Mutating a nanobody against an Fe/B12 periplasmic-binding domain-containing protein

The target is an Fe/B12 periplasmic-binding domain-containing protein from Streptomycetaceae.

Target sequence: MGYDVYITRRENWWDQEGGYISTAEWEAAVEADPDLVMVPIPEGWQGSTEPVAETVPGKAAESRSEPLWWRAGRIAAKNPSDAMVTTMCQVAKVLDARVQGDDGEYYEDGVLIDDGTGSLK

Starting nanobody, numbered sequentially along the chain: QVQLQESGGGLVQSGGSLRLSCAASRNIFIFKVMGWYRQAPGNQRELVASIFSGGRTNYVDSVKGRFTISRDIAENTVYLQMNSLNPEDTAVYYCKGVYDSDDGLDDYWGKGTQVTVSS

In silico complex, binder last:
Amino acid sequence: MGYDVYITRRENWWDQEGGYISTAEWEAAVEADPDLVMVPIPEGWQGSTEPVAETVPGKAAESRSEPLWWRAGRIAAKNPSDAMVTTMCQVAKVLDARVQGDDGEYYEDGVLIDDGTGSLK
Amino acid sequence: QVQLQESGGGLVQSGGSLRLSCAASRNIFIFKVMGWYRQAPGNQRELVASIFSGGRTNYVDSVKGRFTISRDIAENTVYLQMNSLNPEDTAVYYCKGVYDSDDGLDDYWGKGTQVTVSS
């Protein structure tokens, strides 16, 4: 069991309705971010072709590359480092989106928001 | 597939209590989040409380301190304990489970249970 963090335009990451982040928007946001790069899809790959980005090795986080997965109009990171959460918040601004953890909490500028305004409506 | 069935609704006087149950046909650990929603006549269905796979809970402001969401994993059941009820809590209450499949998120809804709070 882990802890995931999401970039989403929807009110909550588990919502099916609401703002959708297209693959084109995601790819453009990654290209604009100096700490991220799109992972190439291998030739002959028969699995999912949904876009994946990763941190540029030895740069923002000074850690191993961490992946970001686009799925169904949102971006997810599995067990992200604090540095990755900060990067996700920066990308979310470009996407006009918010960063939300598995348990429904919100992050802004890499910092957890826990003042009741990030609680369920 | 998974089926959710709510029970425990009914008529109660203002200030009273009810406990709703949401029985799942399969292990509830398959859901990343489960929650209770409610819909009063003429309104949109609104989230009330959530319980996440790790056991954390969240509530909307209007029910904080009065409602408690919980689960019994062995019985595949999620509960909503509702205390200090007032007439504005009158609604059909629905249980929802969110499954994270390869294609994205799948929502599973119960059929709802009526809660009516008389003044």

All structures and outcomes here are computed predictions, untested by experiment.

Q: In the first step, what does mutating the nanobody's Arg56 to Val, Val98 to Glu, Asp103 to Gln and Asp107 to Pro do to affinity for the target?

A: It lowers predicted affinity, so the starting design remains the template, the best design so far. In the template, Arg56 in CDR2 forms a salt bridge with target Asp103, while Val98 and Asp107 in CDR3 rest against target Trp14 and Gln16. The nanobody's Asp103 has no steady contact. Valine cannot form that bridge, but the variant has no reliable pose and no single mutation can be blamed.

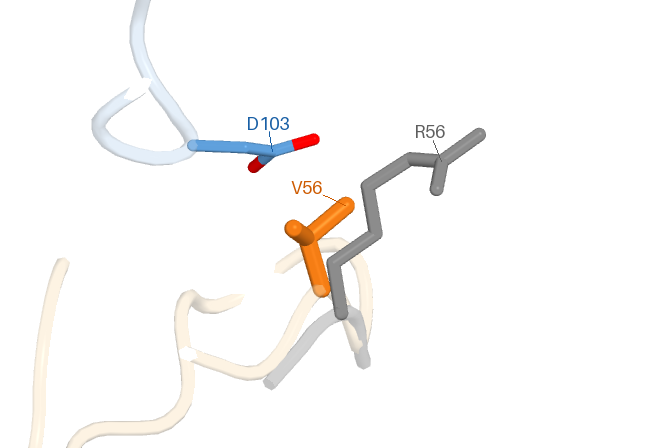
Arg56 to Val near target Asp103, overlaid on the earlier pose, with the old side chain gray, the new orange and the target blue. Throughout, dashed lines are the polar contacts of just the one model drawn; some don't hold up in repeat predictions, and the text doesn't count them.

Q: Do Phe52 to Ile and Ser101 to Gly compromise recognition of the target?

A: Yes, predicted recognition suffers. Phe52 in CDR2 lies against target Trp14, Asp102 and Asp103, and the backbone of Ser101 hydrogen-bonds to target Arg71. The variant's placement is uncertain; losing the ring or loosening CDR3 with glycine could each contribute.

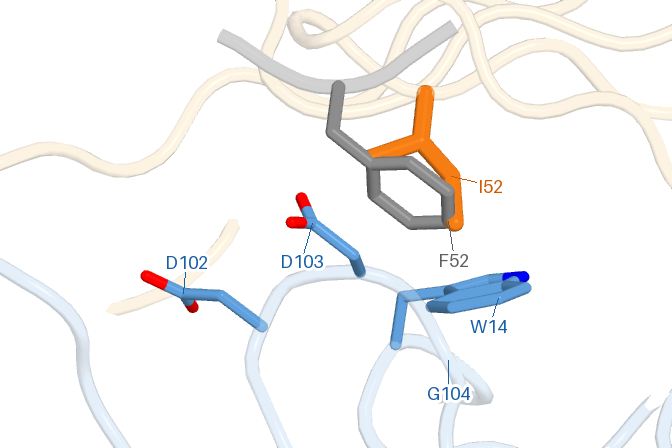
Phe52 to Ile, with target Trp14, Asp102, Asp103 and Gly104.

Q: Do Asn58 to Pro and Asp107 to Glu leave binding unchanged?

A: No, predicted binding goes down. Asn58 in CDR2 hydrogen-bonds to the backbone of target Asp103 and touches target Leu120. Proline cannot donate that bond, and glutamate lengthens the side chain beside target Gln16. No dependable pose emerges to tell these effects apart.

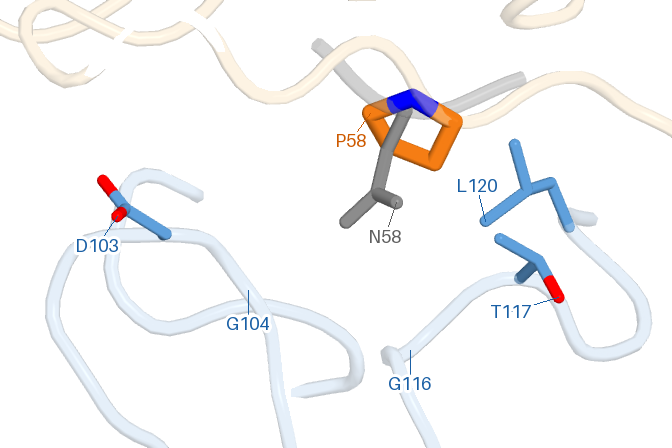
Asn58 to Pro, with target Asp103, Gly104 and Leu120.

Q: What do Val33 to Ala, Arg56 to Gly, Asn58 to His and Asp107 to Tyr do to affinity?

A: They lower predicted affinity. Val33 in CDR1 sits against target Trp14, and the other positions meet target Asp103, Leu120 and Gln16. The variant cannot be placed reliably, though shrinking two contact residues while enlarging two others plausibly spoils the fit.

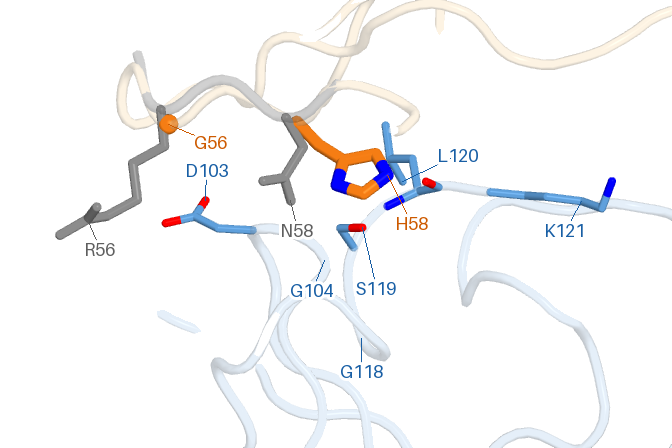
Asn58 to His and Arg56 to Gly, overlaid on the earlier pose, with target Asp103 and Leu120.

Q: Does Phe52 to Glu compromise recognition?

A: Yes, modelled recognition is poorer, and the pose becomes uncertain. Glutamate replaces the ring against target Trp14 and would bring negative charge toward target Asp102 and Asp103. Both lost packing and repulsion are likely costs.

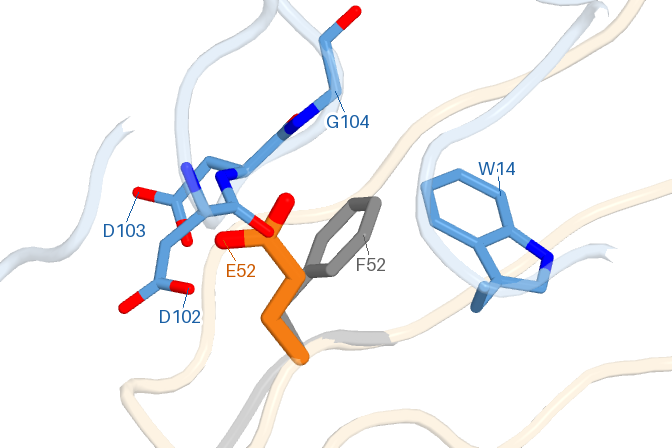
Phe52 to Glu, overlaid on the earlier pose, with target Trp14, Asp102 and Asp103.

Q: Does Val33 to Ala alone leave binding unchanged?

A: No, predicted binding drops, with no trustworthy pose. Alanine is probably too short to keep valine's nonpolar contact with target Trp14.

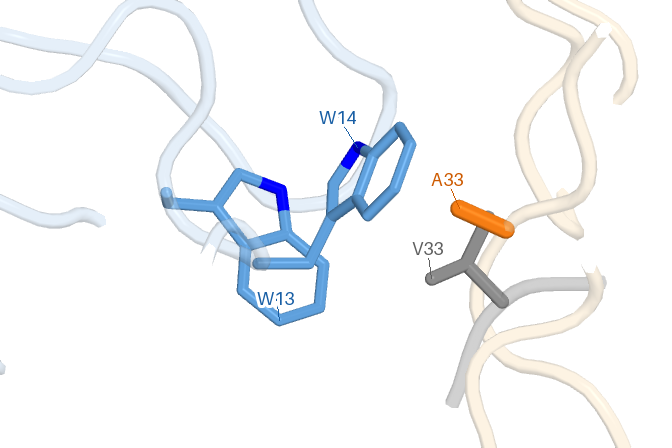
Val33 to Ala, with target Trp13 and Trp14.

Q: What do Phe52 to Ile, Gly54 to Val, Asn58 to Glu and Leu105 to Met do to affinity?

A: They reduce predicted affinity. Leu105 in CDR3 nestles against target Trp13, Trp14 and Arg74, and its backbone hydrogen-bonds to target Gln16. Gly54 has no steady contact. The variant finds no convincing pose; it disturbs two contacts with target Trp14 and adds an acid near target Asp103, so several causes are possible.

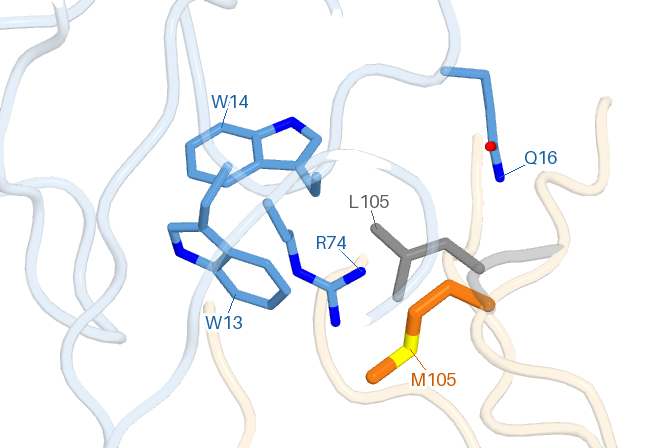
Leu105 to Met, overlaid on the earlier pose, with target Trp13, Trp14, Gln16 and Arg74.

Q: Does Asn58 to Lys compromise recognition?

A: No, predicted recognition improves, and this variant becomes the template. Lysine gives up the hydrogen bond to target Asp103 but lies along target Gly104, Gly118 and Leu120. Ser101 loses its bond to target Arg71. Lysine's reach and positive charge may suit this acidic part of the target.

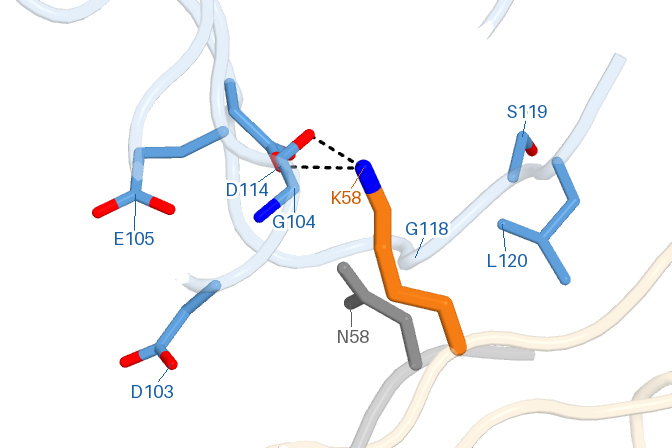
Asn58 to Lys, with target Asp103, Gly104, Asp114, Gly118 and Leu120.

Q: Do Gly54 to Ser and the nanobody's Asp102 to Asn leave binding unchanged?

A: No, predicted binding rises sharply, and both mutations join the template. Ser54 in CDR2 hydrogen-bonds to target Asp103, where glycine had no lasting contact. Position 102 only grazes target Arg71 before and after. The new bond is a plausible cause, but removing a negative charge near an acidic target could also help.

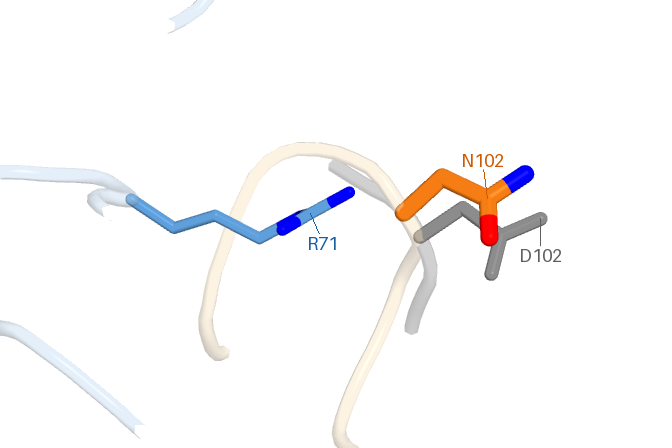
The nanobody's Asp102 to Asn, with target Arg71.

Q: What does Val33 to Phe do to affinity?

A: It leaves predicted affinity about the same, so the template keeps valine. Both side chains now contact target Trp13 and Trp14, and Asp100 in CDR3 gains a salt bridge with target Arg74. A ring appears to fit here without a clear advantage.

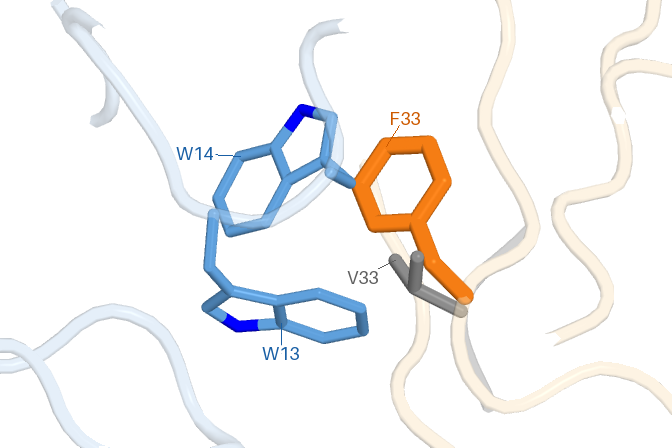
Val33 to Phe, with target Trp13 and Trp14.

Q: Do Phe52 to Ile and Tyr59 to Asp compromise recognition?

A: Yes, predicted recognition is severely compromised. Isoleucine keeps target Trp14 and Asp103 but loses phenylalanine's contacts with target Asp102 and Gly104. Position 59 retains its backbone bond to target Leu120, while Lys58 loses the salt bridge it makes with target Asp114 in the template. Reduced packing and the added acid may both matter.

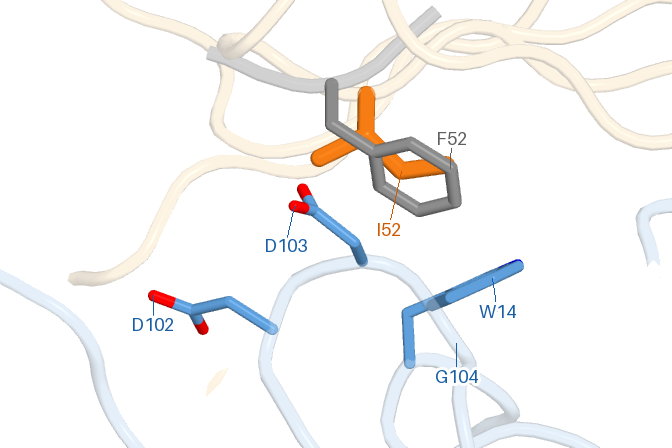
Phe52 to Ile, with target Trp14, Asp102, Asp103 and Gly104.

Q: Does Val33 to Ile leave binding unchanged?

A: No, predicted binding goes down. Isoleucine still meets target Trp13 and Trp14, although framework Val60 loses touch with target Leu120. The contacts do not clearly explain the drop. Since phenylalanine is tolerated, shape may matter more than size.

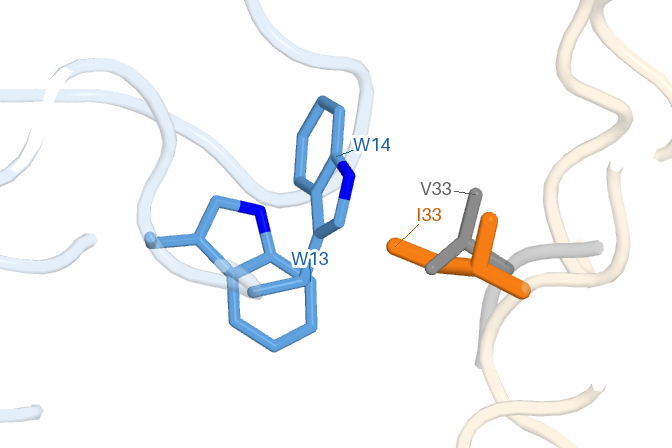
Val33 to Ile, with target Trp13 and Trp14.

Q: What does Asp107 to Ser do to affinity?

A: It leaves predicted affinity essentially unchanged, and the template keeps aspartate. Serine hydrogen-bonds to target Gln16, which aspartate simply rests against. Either small polar residue seems adequate.

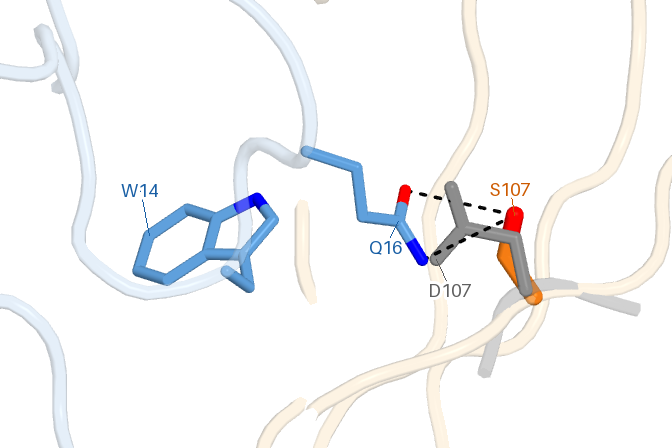
Asp107 to Ser, with target Trp14 and Gln16.

Q: Do Lys32 to Phe, Arg56 to Ser, Asn102 to Pro and Leu105 to Ile compromise recognition?

A: Yes, predicted recognition falls steeply, and no reliable pose remains. Lys32 in CDR1 forms salt bridges with target Asp4 and Asp102, hydrogen-bonds to target Tyr6 and touches target Trp13. Phenylalanine cannot supply those polar bonds. That is a likely cost, but Arg56 against target Asp103 and two CDR3 residues change too.

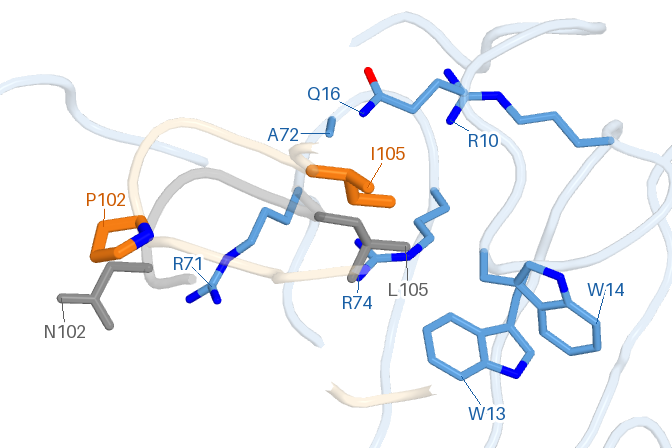
Leu105 to Ile and Asn102 to Pro, with target Trp13, Trp14, Arg71 and Arg74.

Q: Do Val33 to Ile, Phe52 to Tyr, Tyr59 to Arg and Lys96 to Pro leave binding unchanged?

A: No, predicted binding drops sharply, leaving the pose unresolved. Val33 and Phe52 both press on target Trp14, Lys96 brushes it, and the backbone of Tyr59 bonds to target Leu120. Ile33 is already unfavorable alone, and proline might distort the base of CDR3.

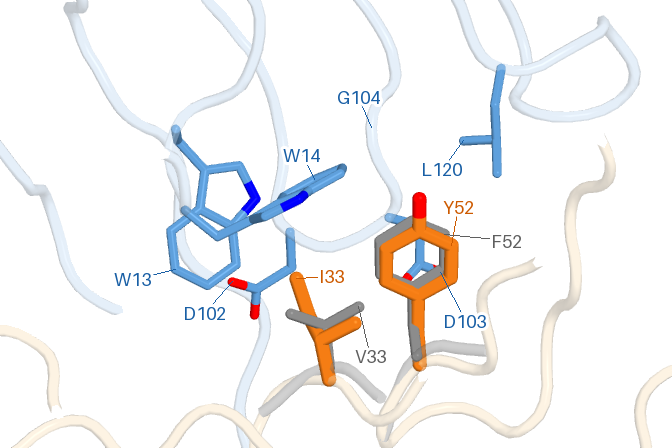
Phe52 to Tyr and Val33 to Ile, with target Trp13, Trp14 and Asp103.

Q: What do Val33 to Phe, Ser53 to Arg, Val98 to Ala and Leu105 to Phe do to affinity?

A: They raise predicted affinity, and all four enter the template. Phe33 keeps target Trp13 and Trp14, Arg53 newly reaches target Met1, and Ala98 draws back from target Trp14. Phe105 covers target Trp13, Trp14, Gln16 and Arg74, though without leucine's backbone bond. Lys96 gains a hydrogen bond to the backbone of target Trp14, and Asp100 gains one to target Tyr6 while nearing the like charge of target Asp4. Perhaps alanine makes room for the rings. Phe33 alone is neutral, so the gain probably needs at least one of the other mutations.

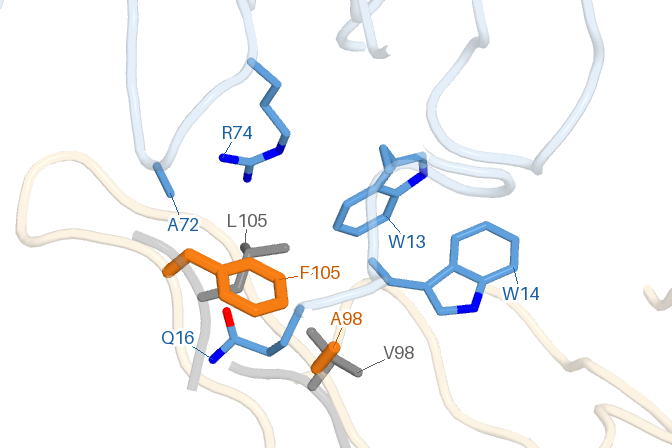
Leu105 to Phe and Val98 to Ala, with target Trp13, Trp14, Gln16 and Arg74.

Q: Do Arg53 to Lys, Asp100 to Ser, the nanobody's Gly104 to Val and Phe105 to Ile compromise recognition?

A: Yes, predicted recognition is much worse. Lys53 still touches target Met1, but Ser100 loses the hydrogen bond to target Tyr6 and the salt bridge with target Arg71. Val104 no longer brushes target Arg71, and Ile105 loses target Arg74. New contacts, including a salt bridge from the nanobody's Asp103 to target Lys78, apparently fail to compensate.

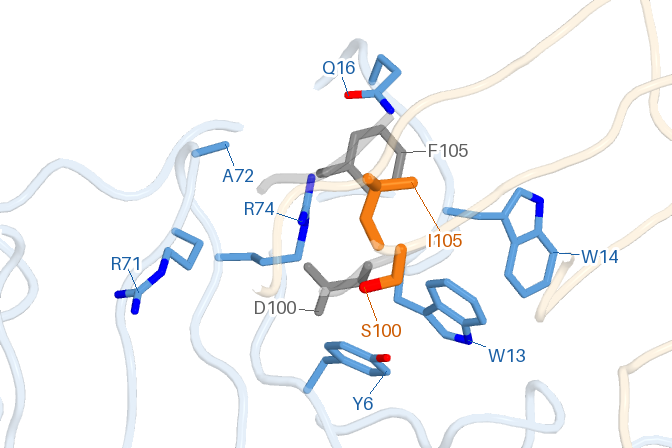
Phe105 to Ile and Asp100 to Ser, with target Tyr6, Trp13, Trp14, Arg71 and Arg74.

Q: Do Tyr59 to Asp, Ser101 to Gly, the nanobody's Gly104 to Arg and Phe105 to His leave binding unchanged?

A: No, predicted binding goes far down. His105 keeps target Trp13 and Gln16 but loses target Trp14 and Arg74, suggesting that a smaller, polar ring fills this site poorly. Gly101 keeps the template's backbone bond to target Arg71, Arg104 only skims that like-charged residue, and Asp59 loses a faint contact with target Ser119. Any of these could contribute.

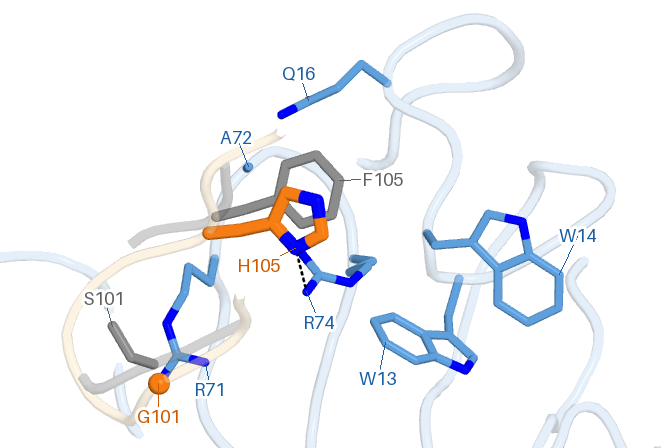
Phe105 to His and Ser101 to Gly, with target Trp13, Trp14, Arg71 and Arg74.

Q: What do Phe33 to Trp, Ser54 to Asp, Ser101 to Ala and the nanobody's Gly104 to Ser do to affinity?

A: They greatly lower predicted affinity, and the variant has no dependable pose. Tryptophan may crowd target Trp13 and Trp14, while Asp54 would set an acid against target Asp103 in place of a hydrogen-bond donor. The two CDR3 mutations beside target Arg71 may add to the loss.

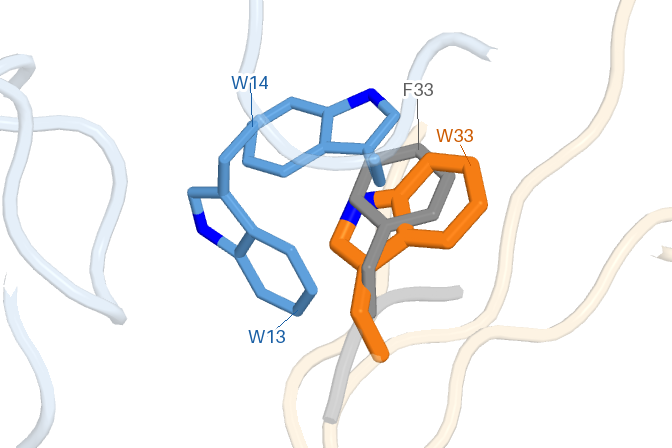
Phe33 to Trp, with target Trp13 and Trp14.

The best design is the last template, carrying Val33 to Phe, Ser53 to Arg, Gly54 to Ser, Asn58 to Lys, Val98 to Ala, Asp102 to Asn and Leu105 to Phe. It is predicted to bind far better than the starting nanobody, with moderate confidence in its interface.

Final sequence: QVQLQESGGGLVQSGGSLRLSCAASRNIFIFKFMGWYRQAPGNQRELVASIFRSGRTKYVDSVKGRFTISRDIAENTVYLQMNSLNPEDTAVYYCKGAYDSNDGFDDYWGKGTQVTVSS

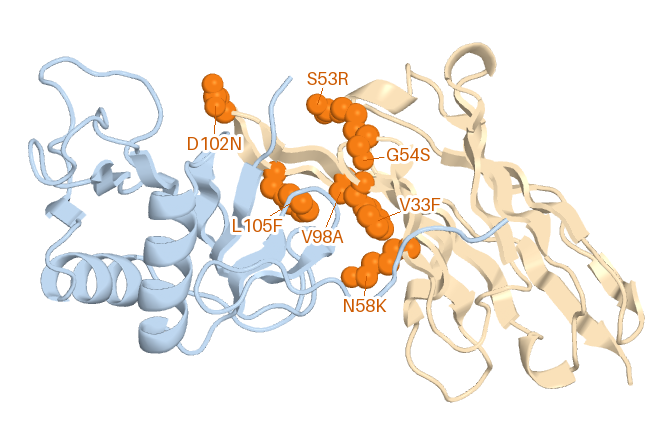
The final complex, with the target pale blue, the nanobody pale orange and the mutated side chains as orange spheres.

The predictions favor nonpolar packing around target Trp13 and Trp14: phenylalanine at nanobody position 52, phenylalanine or valine at 33, and phenylalanine or leucine at 105. Around the target's acidic residues, they favor positive charges and hydrogen-bond donors: Lys32 toward target Asp4 and Asp102, Ser54 and Arg56 toward target Asp103, and Lys58 beside target Gly104. Asp100 supplies a complementary acid for target Arg71, and position 107 accepts aspartate or serine.

The predictions most directly disfavor alanine or isoleucine at 33 and glutamate at 52. Evidence from combined mutations also argues, less firmly, against acids elsewhere in CDR2, isoleucine at 52, isoleucine or histidine at 105, new prolines, and replacing the nanobody's Lys32, Asp100 or Gly104.